Biochemist: The target is the ferric uptake regulation protein from Actinomycetes.

Target sequence: MDEAAELLKARGLRNTTQRRAVLSALRGHAHSTAAELERRLEAAQPPAGLSRQGLYNVLEDLSRAELIRCIEPAGSPARYELRVGDNHHHLVCRKCGRIEDVDCTVGRAPCLDPSDSKGFTIDEAEITWWGLCDRCRS

Starting binder: GPPPLRLREAVRRLREALREVERRAREGRGGRVDVVLYVEVPAEEFDEALVDAFYRRFYRLRRVIEEAPPGEFEYDLELRVRYN

In silico complex, binder last:
């Protein structure tokens, strides 16, 4: 897992076994809750040995270092995913917490064109649309 | 000691404490922060979203304090959670 070590180093984080384990548990599993991560970490061989409190400590470190993204649906647990650098967006159901990835399908990214950039160099925009999924809208 | 808090009340207290600690950190004022929480979560009252919100806010608060200049905050942070 040299990739995780390079990501951690690039963001000024020590390359600990626990941080690597959490990053590994997120690979291939978009929109994971902390409970789902906890179960994957407990099932790892060898087990990661990370308590629930320790998991949230690591998730906070990784999120503040912008290695992972955190989506917080109302009334639902937060969802975590690796930042992969592509400019995709999310649809979130307010009722059940279902999350779907979406692209900009209109040929431009309106989220990259604020009315006033305020002198920023803009490299990313995240759009979350909130609504009801097909199962919850009835 | 005091009775254990219910999860919803603990989240409310953490939200308020975090807002205040973040304000003090922005102003460079610091001061005393005591967040000592004993929380009981019976199985029938388990709410994954509230547990998630609880832990996220606690570790955010701890990080804000730890990122402040040494000595700016005087603090006692303790969290004990029991799942029944």
């Amino acid at each position: 897992m040299d990739e995780a070590a390079e990501l951690l180093k690039a963001r000024g984080l020590r390359n600990t076994t626990q941080r690597r384990a959490v990053l590994s548990a997120l690979r291939g599993h978009a929109h994971s809750t902390a409970a789902e991560l906890e179960r994957r970490l407990e099932a790892a061989q060898p087990p990661a040995g990370l308590s629930r409190q320790g998991l949230y400590n690591v998730l906070e470190d990784l999120s503040r270092a912008e290695l992972i993204r955190c989506i917080e649906p109302a009334g639902s647990p937060a969802r975590y995913e690796l930042r992969v650098g592509d400019n995709h967006h999310h649809l979130v159901c307010r009722k059940c917490g279902r999350i779907e990835d979406v692209d900009c399908t209109v040929g431009r990214a309106p989220c990259l064109d604020p009315s006033d950039s305020k002198g920023f160099t803009i490299d990313e925009a995240e759009i979350t649309w909130w609504g009801l999924c097909d199962r919850c809208r009835s | 000691g005091p009775p254990p808090l219910r999860l919803r009340e603990a989240v409310r207290r953490l939200r308020e404490a975090l807002r205040e600690v973040e304000r003090r950190a922005r102003e460079g004022r610091g001061g005393r922060v005591d967040v000592v929480l004993y929380v009981e979560v019976p199985a029938e009252e388990f709410d994954e979203a509230l547990v998630d919100a609880f832990y996220r806010r606690f570790y955010r608060l701890r990080r804000v304090i730890e990122e402040a200049p040494p000595g700016e905050f005087e603090y006692d942070l303790e969290l004990r959670v029991r799942y029944n």

Structural biologist: Every structure and binding outcome here is a prediction, with no measured affinity behind it.

Biochemist: Does glutamate in place of the binder's Asp52 disrupt association with the target?

Structural biologist: Yes, predicted association is severely disrupted. Asp52, in the binder's second helix, hydrogen-bonds to the target's Tyr56 and Ala78 backbone. Glutamate leaves no reliable bound structure. It keeps the charge, so the extra length probably spoils the fit. The starting binder remains the working design.

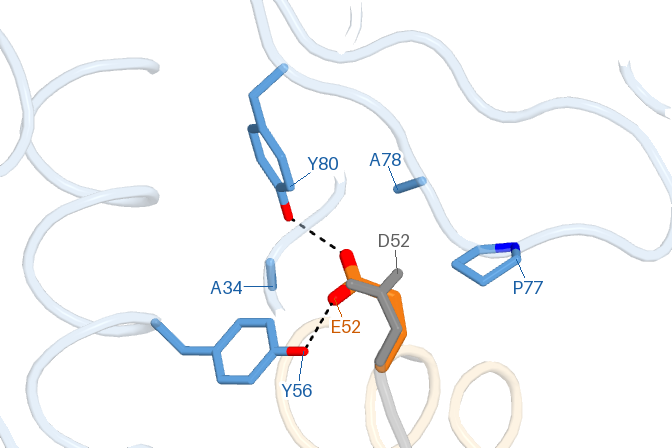
Glutamate (orange) in place of Asp52 (gray), with target Tyr56, Pro77 and Ala78 in blue. Dashes in these pictures mark polar contacts in a single prediction; the text follows the consensus of the predictions, so the two can differ.

Biochemist: How do arginine in place of Tyr55, phenylalanine in place of Tyr59 and tyrosine in place of Arg60 look for binding?

Structural biologist: Poor; modelled binding deteriorates sharply. Along that same helix, Tyr55 lies against target Arg52, Gln53 and Tyr56, Tyr59 hydrogen-bonds to target Gln53, and Arg60 meets target Glu60. The new design has no dependable placement, and I can't single out one change.

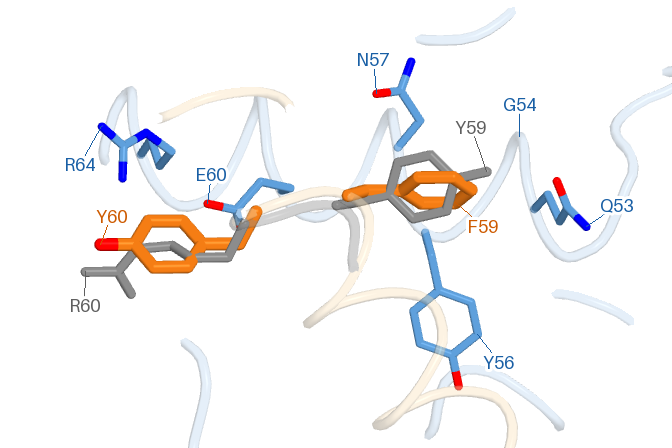
Tyrosine in place of Arg60 and phenylalanine in place of Tyr59, overlaid on the earlier pose near target Gln53 and Glu60.

Biochemist: Would you expect glutamate in place of Val51 and tyrosine in place of Arg56 to destabilise the complex?

Structural biologist: Yes, it is likely destabilised. Either residue at 51 only grazes target Arg52. The binder's new tyrosine still touches target Tyr56 but loses arginine's salt bridge to Glu72 and contact with Ala78. That may be the cost, though the changes aren't separated.

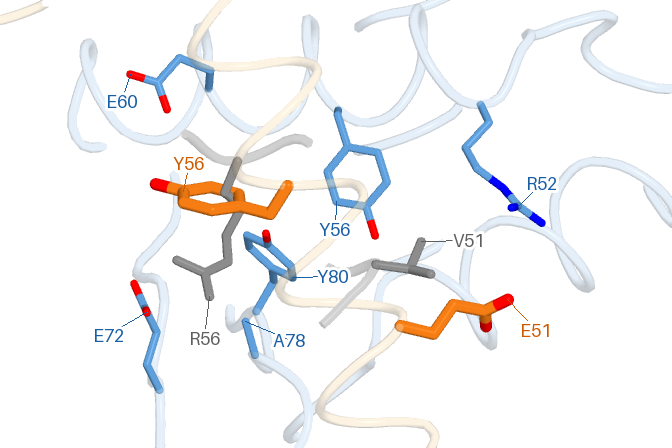
Tyrosine in place of Arg56 and glutamate in place of Val51, with target Arg52, Tyr56 and Glu72.

Biochemist: Up, down, or flat: binding with tyrosine in place of Arg60 and aspartate in place of Arg63?

Structural biologist: Far down in the prediction, with no trustworthy pose. Both arginines touch target Glu60, and Arg63 forms a salt bridge with target Asp61. Removing positive charge and adding negative charge beside these acids plausibly repels them.

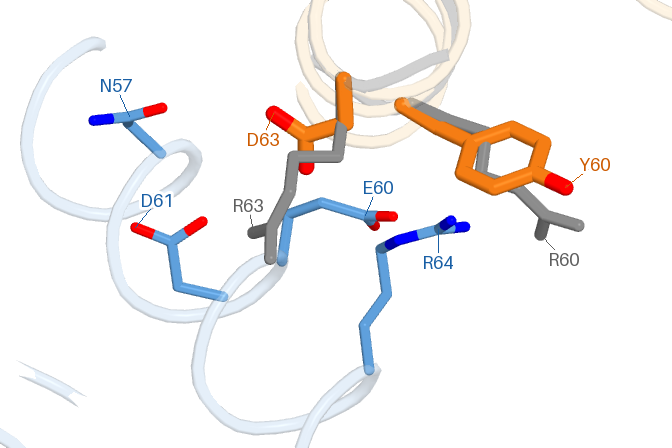
Aspartate in place of Arg63 and tyrosine in place of Arg60, overlaid on the earlier pose near target Glu60 and Asp61.

Biochemist: Is the interaction likely to be reinforced by aspartate in place of Glu48 and valine in place of Ala49?

Structural biologist: No, likely left about as is. Early in the second helix, valine adds target Gly75 to alanine's contacts with Ser76 and Pro77, while the shorter aspartate nearly loses Pro77. The effects may cancel, and neither change is kept.

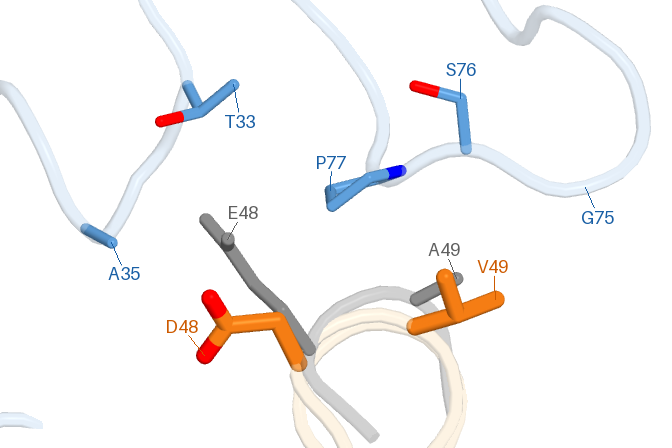
Valine in place of Ala49 and aspartate in place of Glu48, beside target Gly75, Ser76 and Pro77.

Biochemist: Does glutamate in place of Tyr59 disrupt association?

Structural biologist: No, association is predicted to be promoted. Tyrosine hydrogen-bonds to target Gln53 and merely touches Asn57, whereas glutamate bonds to both. A carboxylate seems well suited to these amides. The binder's Leu79 also comes against Gln53. This becomes the working design.

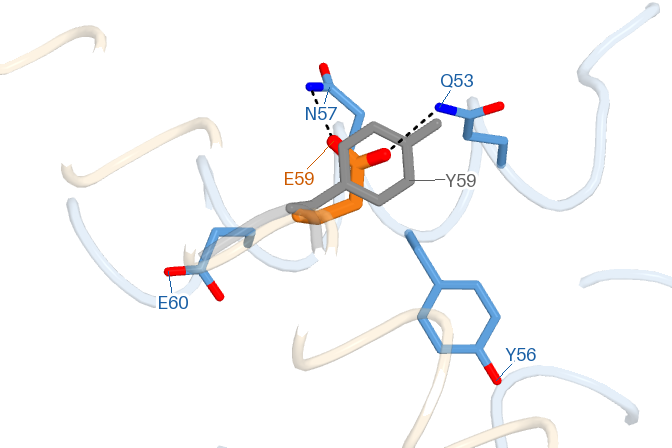
Glutamate in place of Tyr59, with target Gln53, Tyr56 and Asn57.

Biochemist: How do tyrosine in place of Phe46 and valine in place of Ala49 look?

Structural biologist: Promising: computed binding improves, and both carry forward. Tyr46, in a binder loop, just brushes target Arg52, where phenylalanine has no lasting contact. Valine again extends alanine's reach to target Gly75, perhaps covering that loop better, but the credit is unresolved.

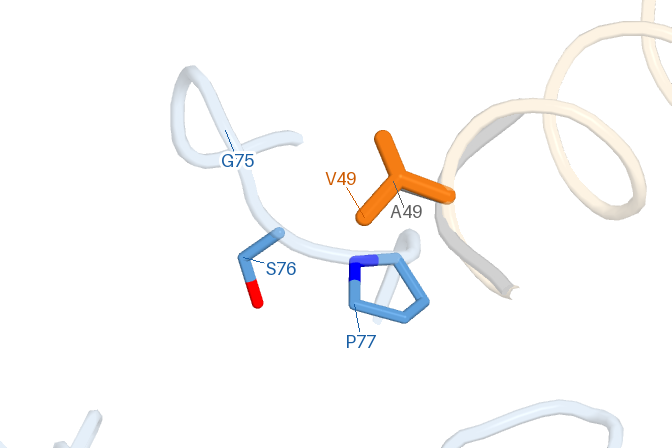
Valine in place of Ala49, with target Gly75, Ser76 and Pro77.

Biochemist: Would you expect valine in place of Arg13 to destabilise the complex?

Structural biologist: No, stability likely stays about the same. Neither side chain engages the target from this spot in the binder's first helix. The working design keeps arginine.

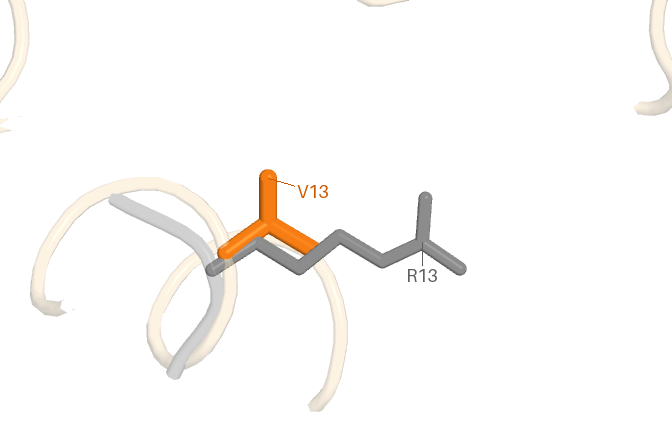
Valine in place of Arg13, with no target residue near enough to show.

Biochemist: Up, down, or flat with threonine in place of Asp52 and lysine in place of Arg56?

Structural biologist: Predicted binding is steeply down, and the binder's placement becomes uncertain. Threonine lacks the carboxylate that links target Tyr56 and Ala78. Lysine stays positive but may pair less well with target Glu72 than arginine's broad tip does. Either could be responsible.

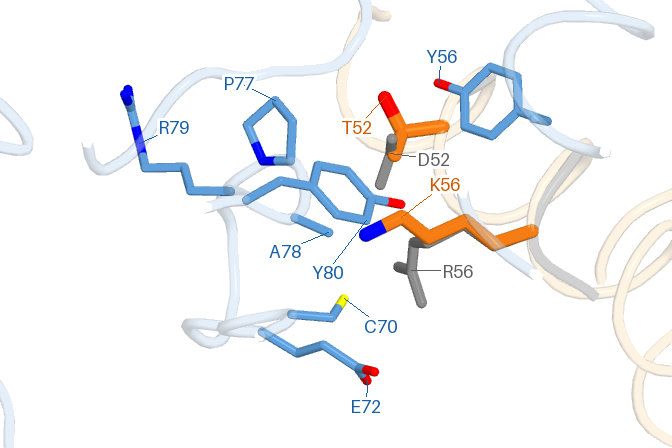
Lysine in place of Arg56 and threonine in place of Asp52, overlaid on the earlier pose near target Tyr56, Glu72 and Ala78.

Biochemist: Is the interaction likely to be reinforced by lysine in place of Glu48, valine in place of Arg62 and arginine in place of Tyr83?

Structural biologist: No, likely badly undermined, with no credible pose. Glu48 rests against target Pro77, Arg62 skims target Gln53 and Asn57, and Tyr83, on the binder's second strand, hydrogen-bonds to target Arg52. An arginine facing Arg52 could be repelled, though that change isn't isolated.

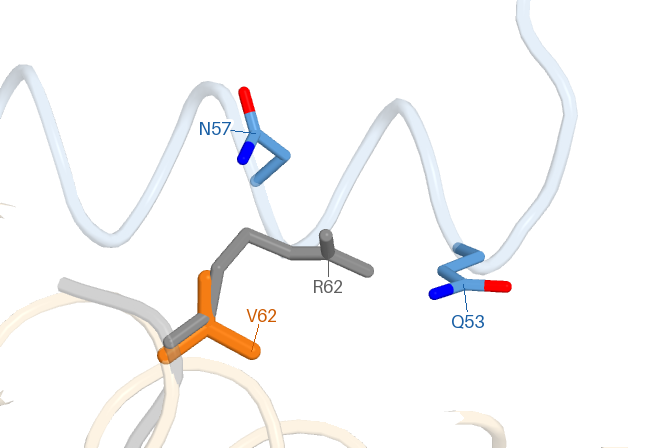
Valine in place of Arg62, overlaid on the earlier pose near target Gln53 and Asn57.

Biochemist: Do lysine in place of Val51, histidine in place of Arg60 and lysine in place of Glu67 disrupt association?

Structural biologist: Yes, severely in the model, which finds no convincing arrangement. In the working design, Arg60 forms salt bridges with target Glu60 and Glu72, and Glu67 with target Arg64. Histidine is shorter and mostly neutral, while the lysines bring positive charge toward target Arg52 and Arg64. Mismatched charge is a reasonable guess.

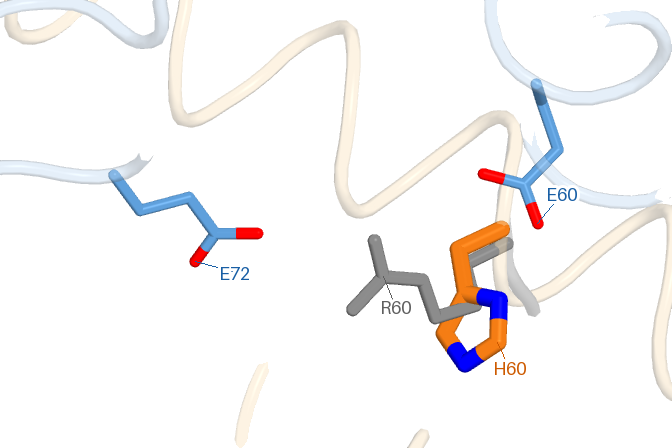
Histidine in place of Arg60, overlaid on the earlier pose near target Glu60 and Glu72.

Biochemist: How do proline in place of Tyr38, arginine in place of Ala53 and tryptophan in place of Tyr83 look?

Structural biologist: Promising: predicted binding improves, and all three join the working design. Binder positions 38, in the first strand, and 53, in the second helix, make no sustained target contact before or after. Tryptophan trades tyrosine's hydrogen bond for packing against target Arg52. Broad aromatic rings suit arginine, but the other changes may contribute indirectly.

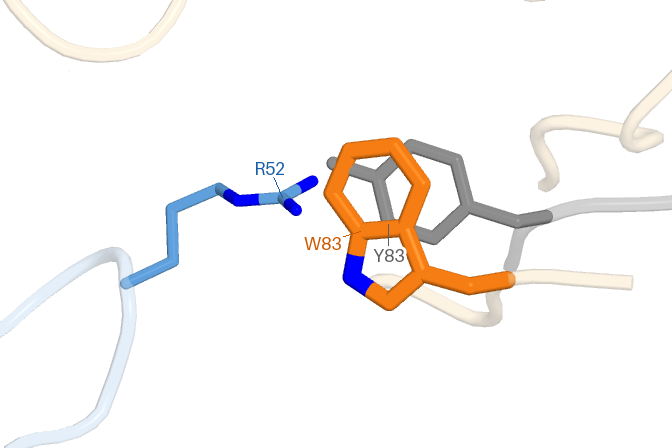
Tryptophan in place of Tyr83, beside target Arg52.

Biochemist: Would you expect leucine in place of Arg53 and lysine in place of Leu79 to destabilise the complex?

Structural biologist: Yes, it is likely much destabilised. Binder position 53 still has no steady partner. On the second strand, lysine keeps leucine's contact with target Gln53 and even adds a hydrogen bond, while the binder's Asp52 stops packing against target Tyr56. These contacts don't readily explain so large a drop.

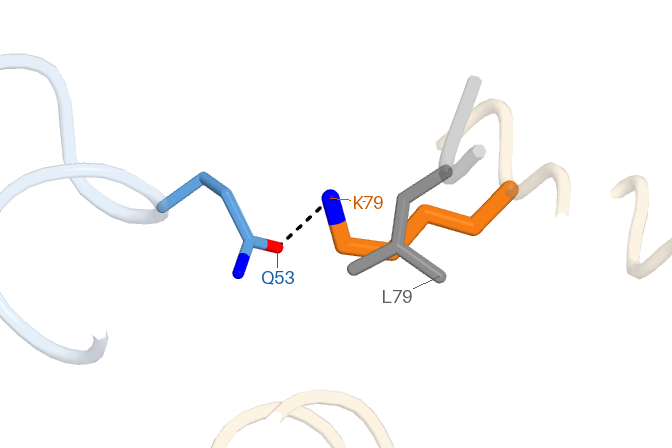
Lysine in place of Leu79, beside target Gln53.

Biochemist: Up, down, or flat with tryptophan in place of Tyr55?

Structural biologist: Well down, as computed. Tryptophan touches the same target residues, Arg52, Gln53 and Tyr56. Elsewhere, though, the binder's Val49 loses target Gly75, Glu59 loses target Glu60, and Trp83 loses target Arg52. The larger ring may nudge the partners out of register.

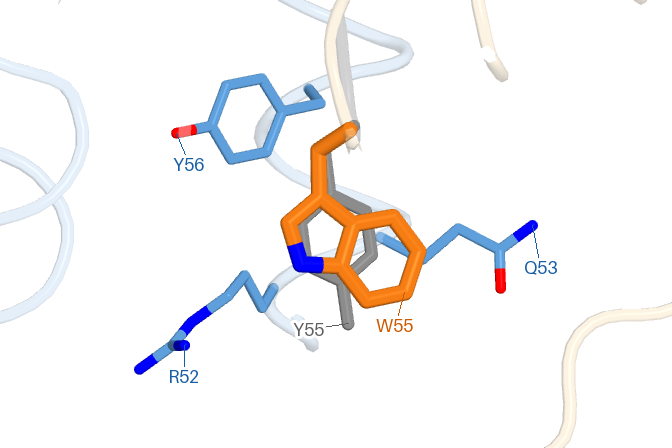
Tryptophan in place of Tyr55, with target Arg52, Gln53 and Tyr56.

Biochemist: Is the interaction likely to be reinforced by leucine in place of Asp52 and aspartate in place of Glu59?

Structural biologist: No, likely greatly undermined, and no pose is well supported. Leucine cannot make Asp52's hydrogen bonds to target Tyr56 and Ala78, and aspartate may be too short to span target Gln53 and Asn57. Their separate costs are unknown.

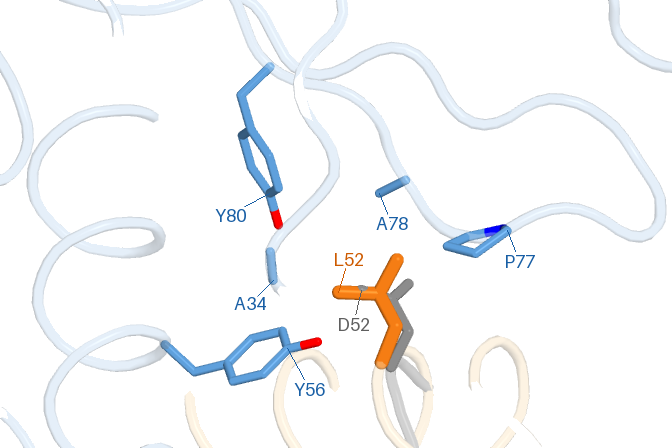
Leucine in place of Asp52, overlaid on the earlier pose near target Tyr56, Pro77 and Ala78.

Biochemist: Does phenylalanine in place of Tyr46 disrupt association?

Structural biologist: No, predicted association is essentially unaffected. Both rings just graze target Arg52, so the hydroxyl seems dispensable. That points to Val49 as the source of their earlier joint gain. Tyr46 stays.

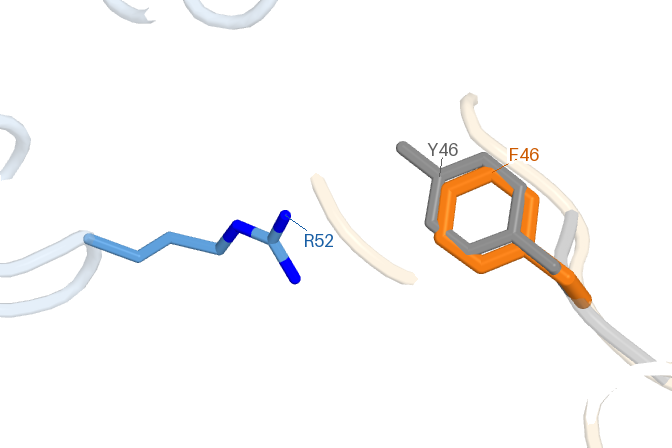
Phenylalanine in place of Tyr46, near target Arg52.

Biochemist: How do glutamine in place of Glu48 and leucine in place of Tyr55 look?

Structural biologist: Poor; expected binding deteriorates greatly, leaving the pose in doubt. Glutamine removes the charge beside target Pro77, and leucine removes the flat ring against target Arg52, Gln53 and Tyr56. I suspect the ring, since position 55 also rejects tryptophan, but either may matter.

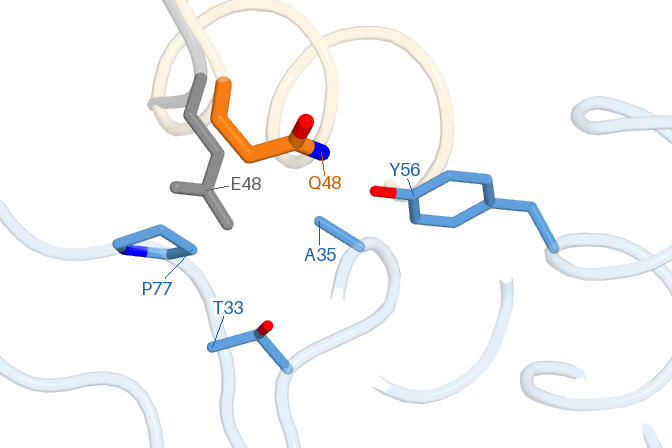
Glutamine in place of Glu48, overlaid on the earlier pose near target Thr33 and Pro77.

Biochemist: Would you expect tyrosine in place of Arg53 to destabilise the complex?

Structural biologist: Yes, it is likely destabilised. Neither residue holds a target contact, although the binder's Arg63 switches its salt bridge from target Asp61 to Glu60. The cause is unclear and may be indirect. Arg53 stays.

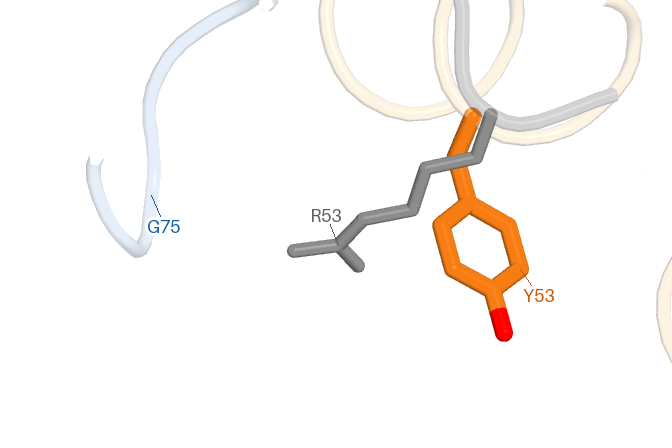
Tyrosine in place of Arg53, with target Gly75.

Biochemist: Which design comes out best overall?

Structural biologist: The one carrying Pro38, Tyr46, Val49, Arg53, Glu59 and Trp83. Its interface is modelled with confidence, and its predicted binding is far better than the starting binder's.

Final sequence: GPPPLRLREAVRRLREALREVERRAREGRGGRVDVVLPVEVPAEEYDEVLVDRFYRRFERLRRVIEEAPPGEFEYDLELRVRWN

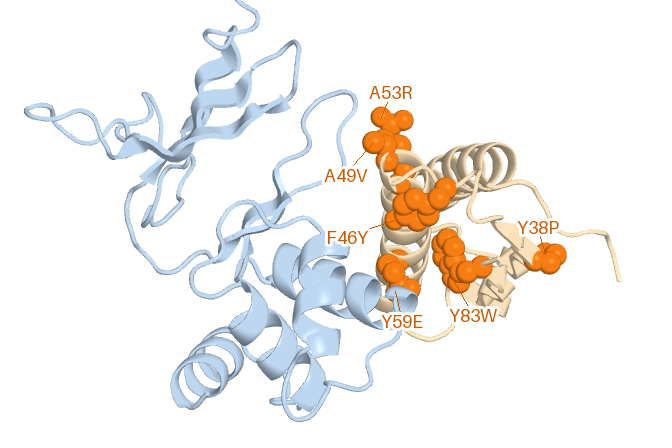
The final complex, with the target pale blue, the binder pale orange and side chains differing from the start as orange spheres.

Biochemist: What does this target want from a binder?

Structural biologist: The predictions favor a helix with closely fitted side chains: short, acidic Asp52 for target Tyr56 and the Ala78 backbone, Tyr55 against target Arg52, Gln53 and Tyr56, and Glu59 for target Gln53 and Asn57. Val49 and Glu48 cover the target's loop around Pro77.

Less certainly, since their changes come in groups, the favored binder has arginines at 56, 60 and 63 near target Glu72, Glu60 and Asp61, and Glu67 opposite target Arg64. On the strand, it has Leu79 against target Gln53 and aromatic Trp83 against target Arg52.

The predictions argue against lengthening Asp52, enlarging Tyr55 or reversing those charge pairings. They also favor keeping the binder's Arg53, even without a steady target contact.